# Fitting a minibinder to a Myxococcota repressor

The starting design is a 66-residue minibinder whose three helices lie against a transcriptional repressor from Myxococcota.

Target sequence: MAEPKQPTEALRSSLREAGLRATPARVAVLGVLRAAAAPLCHAEVVDLLDGRGGDPATVFRNLVTLVDAGFVHRTDVGDHVWRFEAGPAQGVSDPHDHAHFLCTECGEVTCMPGLLLKLPRGQPVPHSVRTRAVHIQVQGLCDECG

Starting design: PLDLSKYPAAQKRLYAALRAGDDEDDDDAEVDARAASILASMTPEELGDFPRFQNAYMDDVERRRQ

The two are predicted to dock like this:
């Protein structure tokens, strides 16, 4: 059976270029976040890794390191639970202004990268809103709960 | 520094273990082993509160780097 080594080797190279050891646990954590369709909390990362990232404390330590190094981004979707999301590939600028949807009933989180903020004419808003240097969080009921 | 008086004893021990290995280097297998042992000793109540601890710890890391 052929092993899917090429994506893993790209992750190792990226980590080493940033000055980090490419340990198997760290590579596994980053890989899970890169494959995810939505931001994940620590417990979800642990579950998806199914032991590959070590014990939950090792996973948490690697999340901290990856956030500090800029590979991973903390996102608050409005429920006071910080979640983790892989940033764009190194050297690629991605203004992280896409919105996230949180279902207030079941907790489902969805990325909405095409959602645009339209500002009213002539109404004062903070400068960061005009320059889109903000996070947009949307909360409601998903189609299953609503 | 993080106000530890708000946290259960196991989480205080976890903070101390993580901080004792805290010198910015990746070589922290000893820290991880201590942290894993403390986490394994937590009661269900302590585990249920773990997300609050995680958020506070990461905020503390950011404050220390300013």
């Amino acid at each position: 059976m052929a092993e899917p080594k090429q994506p893993t080797e790209a992750l190792r190279s990226s980590l080493r270029e940033a000055g980090l050891r490419a340990t198997p646990a760290r590579v596994a954590v980053l890989g899970v976040l890169r494959a995810a369709a939505a931001p994940l909390c620590h417990a979800e990362v642990v579950d998806l890794l199914d032991g590959r990232g070590g014990d939950p404390a090792t996973v948490f330590r690697n999340l901290v390191t990856l956030v500090d190094a800029g590979f991973v981004h903390r996102t608050d979707v409005g429920d006071h639970v910080w979640r983790f999301e892989a940033g764009p590939a190194q050297g690629v600028s991605d203004p992280h202004d896409h919105a996230h949807f949180l279902c207030t009933e079941c907790g489902e989180v969805t990325c909405m990268p095409g959602l645009l903020l339209k500002l009213p004419r002539g109404q004062p808003v903070p400068h960061s809103v005009r320059t889109r240097a903000v996070h947009i969080q949307v909360q409601g009921l998903c189609d299953e709960c609503g | 520094p993080l106000d530890l008086s708000k946290y259960p004893a196991a989480q205080k021990r976890l903070y101390a273990a993580l901080r004792a290995g805290d010198d910015e280097d990746d070589d922290d297998a000893e820290v991880d082993a201590r942290a894993a042992s403390i986490l394994a000793s937590m009661t269900p109540e302590e585990l249920g509160d773990f997300p609050r601890f995680q958020n506070a710890y990461m905020d503390d890391v950011e404050r220390r780097r300013q």

Binder helix 1 sets L18 against the target's F60 and R61. Helix 2 runs along target residues D55 to T58 and also meets R61. Helix 3 covers the target's F60, V64 and V67, with a hydrogen bond to H42 and salt bridges to D68 and R74.

All structures and outcomes here come from computer prediction, not from an assay. Each step makes one or more swaps in the incumbent, the best design so far, and is judged against it.

## Helix 2 and its neighbors around target R61

Problem 1. Does D28E/D32T weaken predicted binding?

Solution. Yes, it does. In the starting design, binder D28 only grazes target R61, while binder D32 rests on target T58. One swap lengthens an acid and the other removes a charge near that arginine. The variant cannot be placed reliably on the target, so contacts cannot tell us which swap hurts.

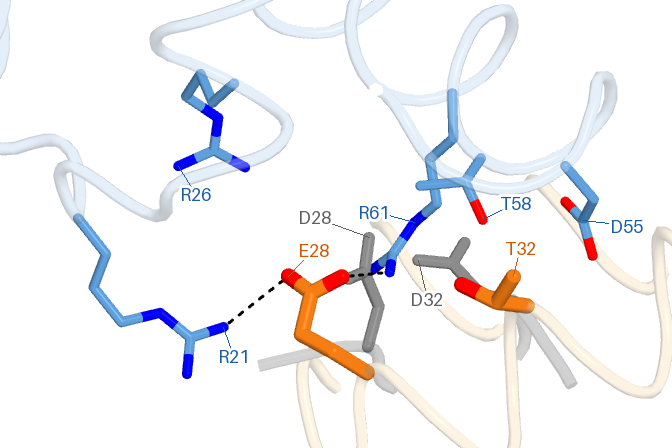
D28E/D32T near target R21, T58 and R61, with old side chains in gray, new ones in orange and target residues in blue. Each close-up shows one of several predicted models, with close polar atoms joined by dashes; the text follows the consensus of the predictions, so the two can differ.

Problem 2. True or false: A36L/L39M is predicted to bind less tightly than the incumbent.

Solution. True. Binder A36 lies against target D55, and binder L39 against target P56 and A57. A bulky leucine beside an acid may fit poorly, or flexible methionine may pack less well, but the variant has no dependable structure in which to check either idea.

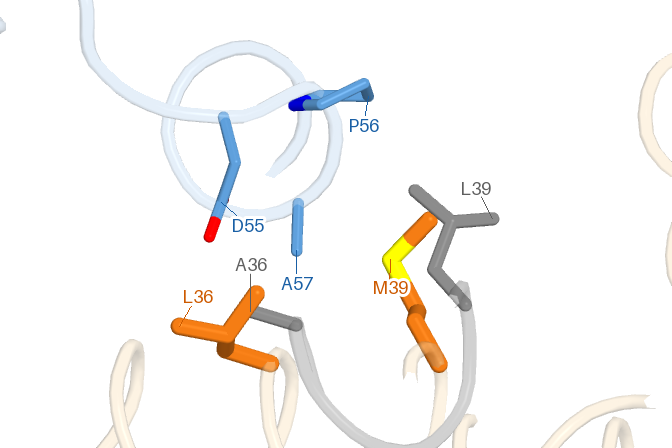
A36L/L39M beside target D55, P56 and A57.

Problem 3. Is G21D predicted to strengthen or weaken binding?

Solution. It is predicted to weaken it. Binder G21, in helix 1, just brushes target R61. An acid might seem a natural partner, yet the variant's placement is uncertain. Glycine's small size or backbone freedom may matter more here than charge.

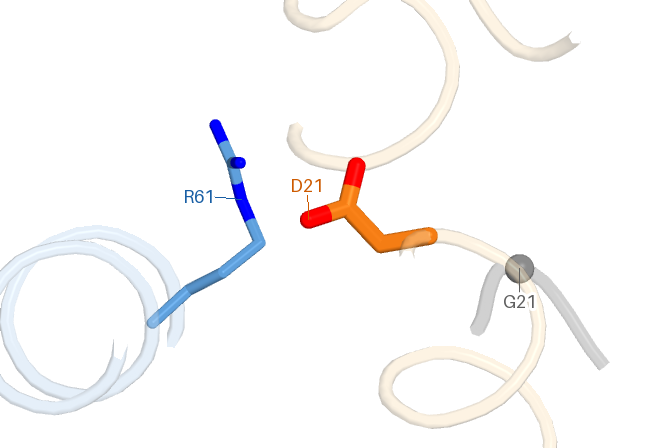
G21D beside target R61.

Problem 4. Does A35L weaken modelled binding?

Solution. No, it greatly strengthens it, and this variant becomes the incumbent. Alanine on helix 2 scarcely reaches target A57, whereas leucine presses against both A57 and R61. It probably fills a gap beside the arginine's hydrocarbon stem, a useful packing surface despite the charged tip. Binder D28 also gains a salt bridge to target R21.

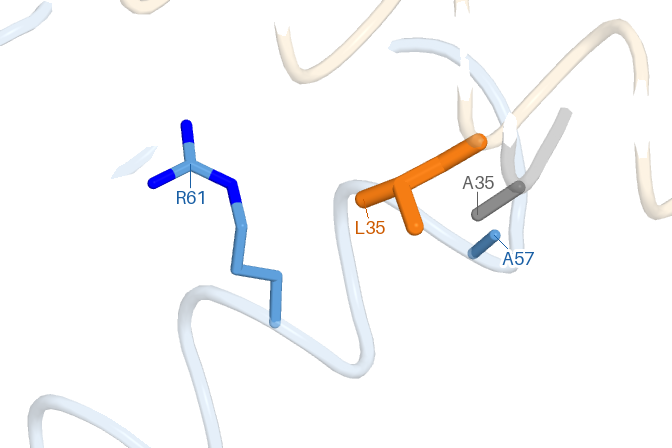
A35L with target A57 and R61.

Problem 5. True or false: L18V/A36E is expected to bind less tightly than the incumbent.

Solution. True, and by a wide margin. Binder L18 leans on target F60 and R61, which a shorter valine may fail to reach. A36E, meanwhile, puts an acid next to target D55 and could cause repulsion. Without a trustworthy placement for the variant, both explanations remain open.

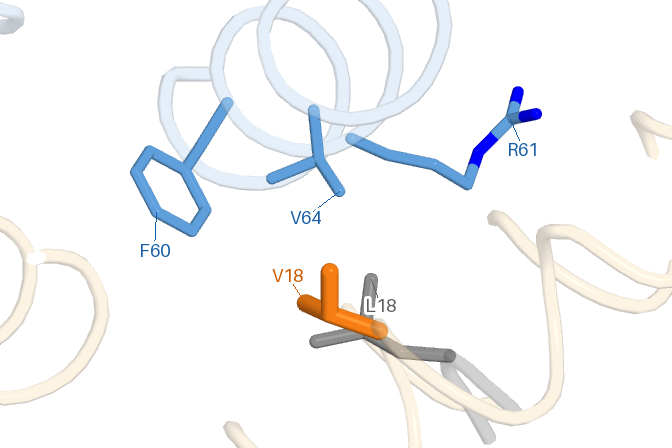
L18V with target F60, R61 and V64.

Problem 6. Is D22E/D26A predicted to strengthen or weaken binding?

Solution. It is predicted to strengthen it, so both swaps are carried forward. Binder position 22, in helix 1, has no lasting target contact with either acid. Loop position 26 keeps its backbone hydrogen bond to target R21. Farther away, binder F50 settles onto target A57, but the contacts at the swapped positions do not explain the gain.

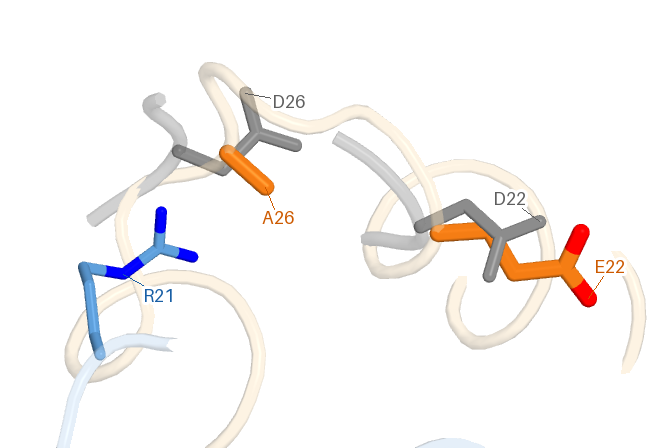
D22E/D26A with target R21.

## Helices 2 and 3, from target T58 to H42 and R74

Problem 7. Does Q54H/E62Y weaken computed binding?

Solution. Yes, severely. On helix 3, binder Q54 touches target H42 and F60 and hydrogen-bonds to H42; histidine retains only the F60 contact. Tyrosine at binder position 62 lies against target R74 but gives up glutamate's salt bridge, and binder F50 leaves target A57. Losing H42 may contribute, though this step cannot separate the two swaps.

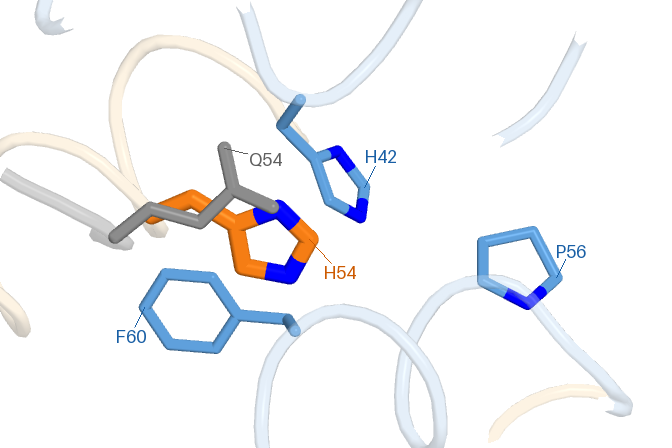
Q54H among target H42, P56 and F60.

Problem 8. True or false: V31Y is predicted to bind less tightly than the incumbent.

Solution. True. Binder V31, on helix 2, sits against target R61, while tyrosine finds no consistent partner. The contact between binder F50 and target A57 also disappears. The ring is probably too large for the space that valine occupies.

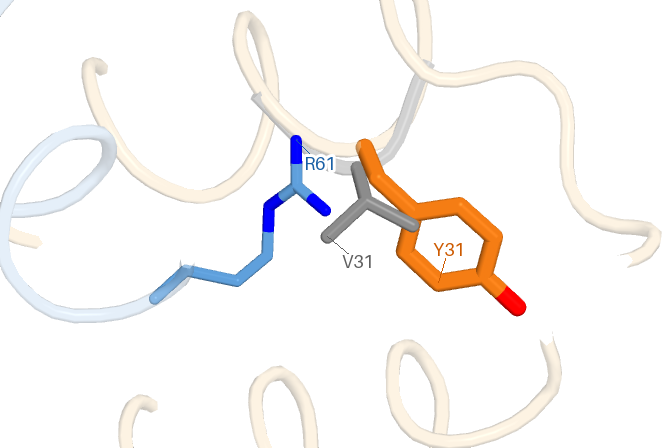
V31Y beside target R61.

Problem 9. Is D32K/E62D predicted to strengthen or weaken binding?

Solution. Neither; predicted binding stays about the same, and the incumbent stands. Lysine at binder position 32 still touches target T58 but loses aspartate's hydrogen bond to it and the salt bridge to R61. The shorter acid at binder position 62 still pairs with target R74.

Other shifts may balance the losses. Binder E24 replaces D28 as the salt-bridge partner of target R21, and binder G21 gains a backbone hydrogen bond to target R61, although binder F50 loses its contact.

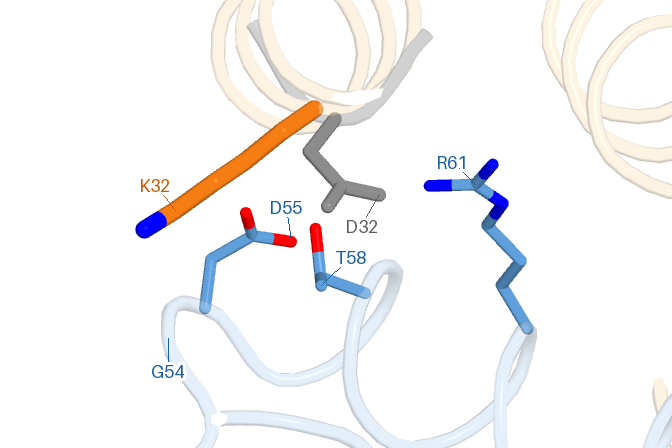
D32K with target D55, T58 and R61.

Problem 10. Does A36R/Q54M weaken predicted binding?

Solution. No, it looks unaffected, and neither swap is kept. Arginine at binder position 36 meets target D55, as alanine does. Methionine at position 54 stays against target H42 and F60 without glutamine's hydrogen bond. Unless the swaps offset each other, this suggests that a flexible chain fitted against both rings matters more than that bond.

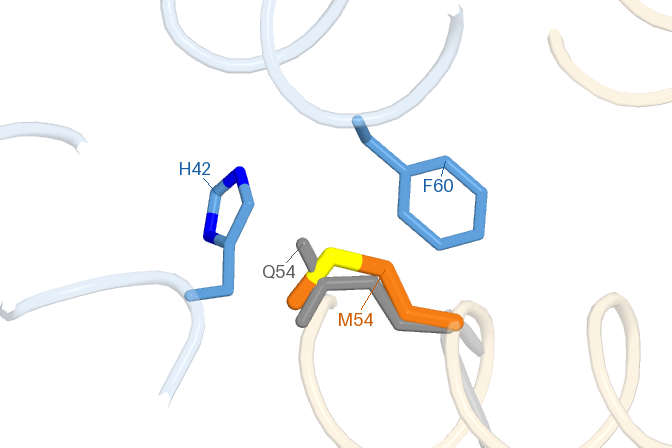
Q54M with target H42 and F60.

Problem 11. True or false: Q11Y/E62L is expected to bind less tightly than the incumbent.

Solution. False; it is expected to bind more tightly, and both swaps join the incumbent. Binder position 11, in helix 1, has no regular target contact before or after. Position 62 trades its salt bridge with target R74 for nonpolar contact with V67. Binder M58 shifts from target F60 to F84, and binder G21 gains a backbone hydrogen bond to target R61. Covering V67 is a plausible source of the gain, but neither swap is tested alone.

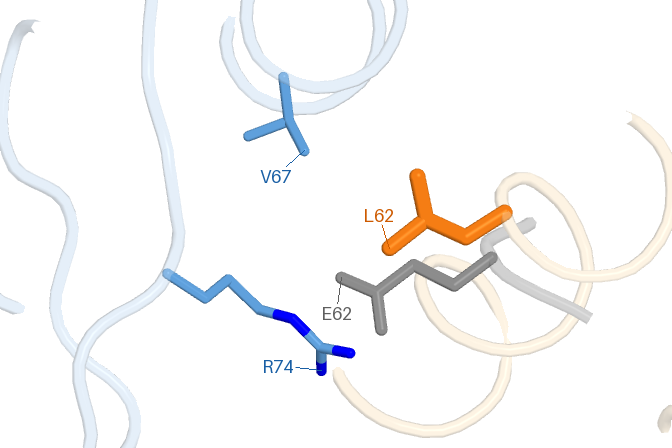
E62L with target V67 and R74.

Problem 12. Is A26R/Q54Y predicted to strengthen or weaken binding?

Solution. It is predicted to weaken it sharply. In the binder's loop, A26 now only skims target R21 and R61, and the swap brings a backbone hydrogen bond to R21. Tyrosine at binder position 54 touches target H42 and F60 but lacks glutamine's hydrogen bond. Binder M58 regains target F60, while binder G21 and A36 lose their contacts.

Since methionine also lacks that hydrogen bond and appears tolerated, ring bulk is the likelier difficulty at position 54. Placing a new arginine near the target's arginines could hurt too.

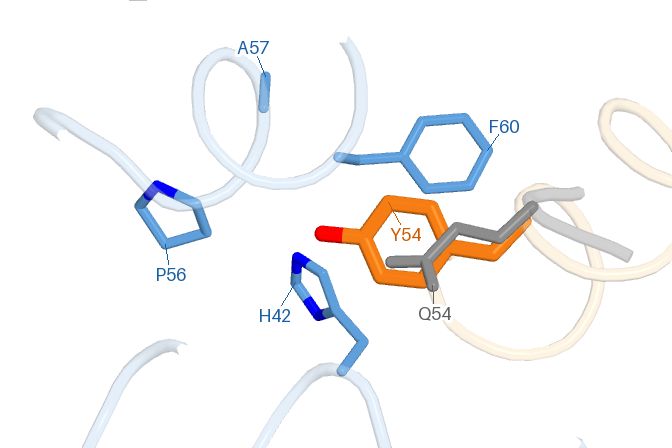
Q54Y among target H42, P56, A57 and F60.

## Along target A57, R61 and the R21 loop

Problem 13. Does L35A weaken modelled binding?

Solution. Yes, it does. Cutting binder L35 back to alanine removes its packing against target R61 and leaves only a glancing contact with A57. The hydrogen bonds from binder G21 and D32 go as well, along with F50's contact. This mirrors step 4 and suggests that leucine helps seat the surrounding interface.

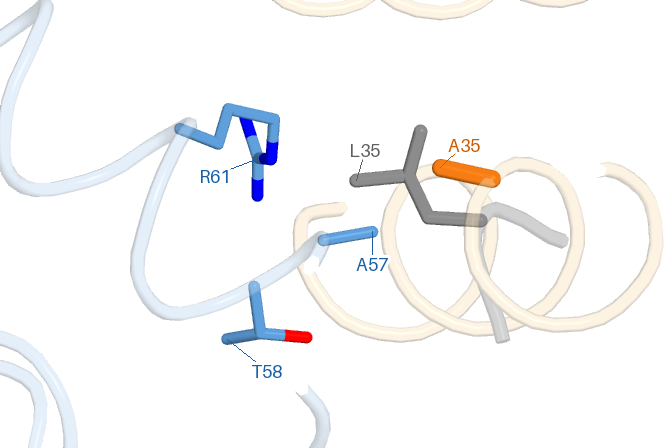
L35A with target A57, T58 and R61.

Problem 14. True or false: D32K alone is predicted to bind less tightly than the incumbent.

Solution. False; predicted binding is roughly equal, and D32 stays. Lysine again keeps contact with target T58 while giving up the hydrogen bond there and the salt bridge to R61. Binder D28 lets go of target R21 and T23, and binder E24 engages target L20 and R21. The binder's acidic loop may be compensating for the charge reversal.

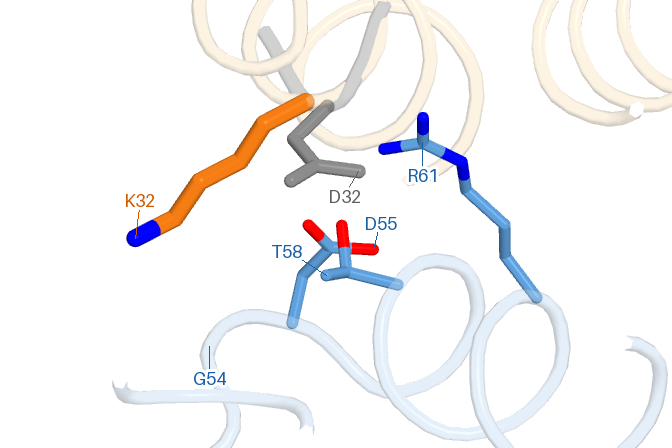
D32K beside target G54, D55, T58 and R61.

Problem 15. Is D28W/A36K predicted to strengthen or weaken binding?

Solution. Neither; the prediction is about level, so the incumbent remains. Binder D28 forms salt bridges with target R21 and R61 and touches T23. Tryptophan lies across all three and target R26, perhaps replacing charge pairing with surface contact. Lysine at binder position 36 still meets target D55. Binder E24 gains contacts, including a salt bridge to target R26, while binder G21, V31 and F50 each lose one.

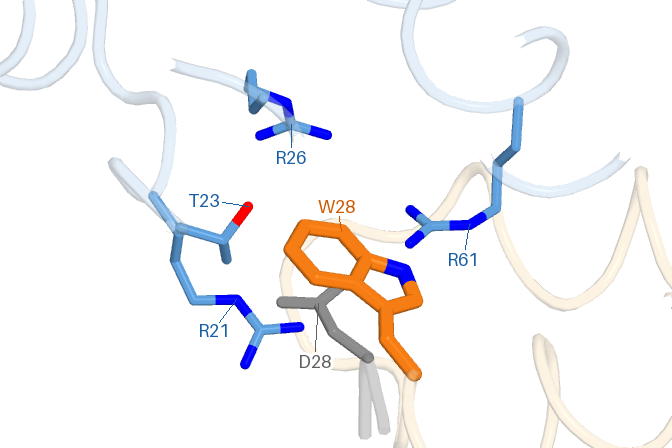
D28W among target R21, T23, R26 and R61.

Problem 16. Does L18Q/D28S weaken computed binding?

Solution. Yes, by a great deal. Glutamine at binder position 18 hardly reaches target F60 and R61, where leucine fits closely. Serine at position 28 loses the salt bridges to target R21 and R61 and offers little surface in exchange. Binder A36 also leaves target D55. Binder E24 again gains contacts, apparently too little to offset the combined losses.

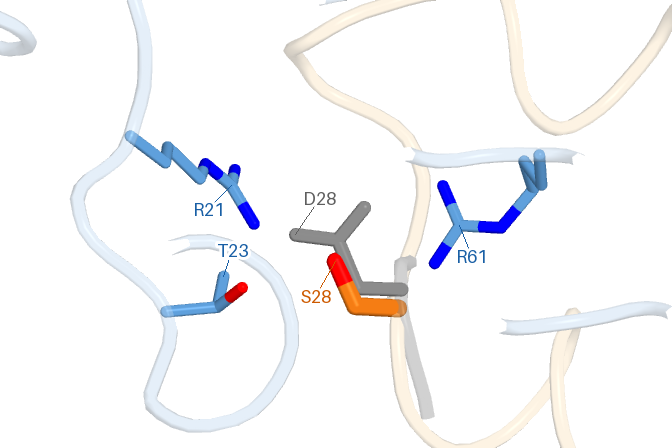
D28S with target R21, T23 and R61.

## Helix 3 beside target W82

Problem 17. True or false: N55A is predicted to bind less tightly than the incumbent.

Solution. False; predicted binding is much the same, and the swap is not kept. Binder N55 rests on target W82, whereas alanine makes only faint contact with W82 and R74. The asparagine's contact therefore seems to contribute little.

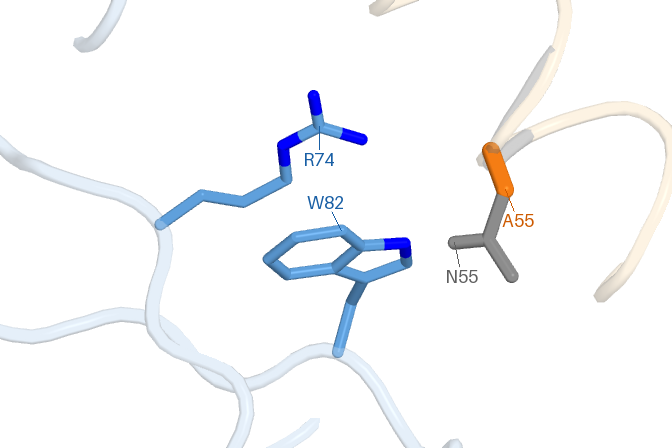
N55A beside target R74 and W82.

## The whole interface

The best design overall is the incumbent from step 11. It carries Q11Y/D22E/D26A/A35L/E62L, has a confidently modelled interface, and is predicted to bind far better than the start.

Final design: PLDLSKYPAAYKRLYAALRAGEDEDADDAEVDARLASILASMTPEELGDFPRFQNAYMDDVLRRRQ

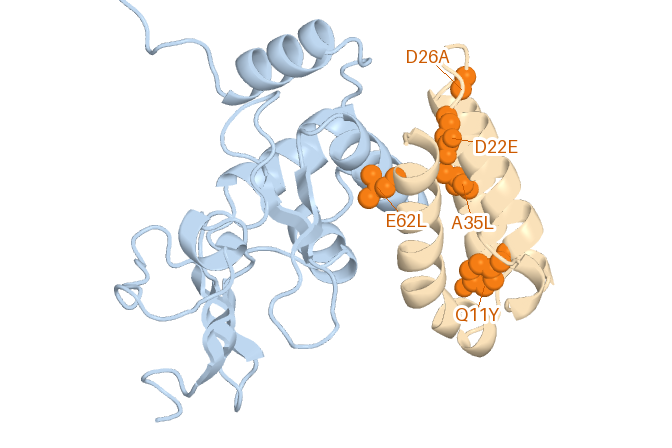
The final complex, with the target in pale blue, the binder in pale orange and side chains that differ from the start as orange spheres.

The predictions favor nonpolar side chains of the right size around target A57, F60 and R61. Leucine at binder position 35 has the firmest support, from single swaps in both directions. Valine is preferred to tyrosine at position 31, and glycine to aspartate at 21. Binder L18 and L39 also look worth keeping, though they change only in paired swaps.

On helix 3, the favored design covers target F60, V64 and V67 with Y57, M58, V61 and L62, while binder D59 and R65 pair with target R74 and D68. Of these, only position 62 is varied, and its salt bridge appears dispensable. Binder position 54 seems to suit a flexible, unbranched side chain, glutamine or methionine, that reaches both target H42 and F60.

The predictions leave more freedom elsewhere on the binder, accepting lysine at 32, alanine at 55 and, within paired swaps, tryptophan at 28 or a basic residue at 36. They argue against shrinking L35, putting tyrosine at 31 or placing aspartate at 21. With less certainty, they also disfavor a shorter or polar residue at 18 and a ring at 54.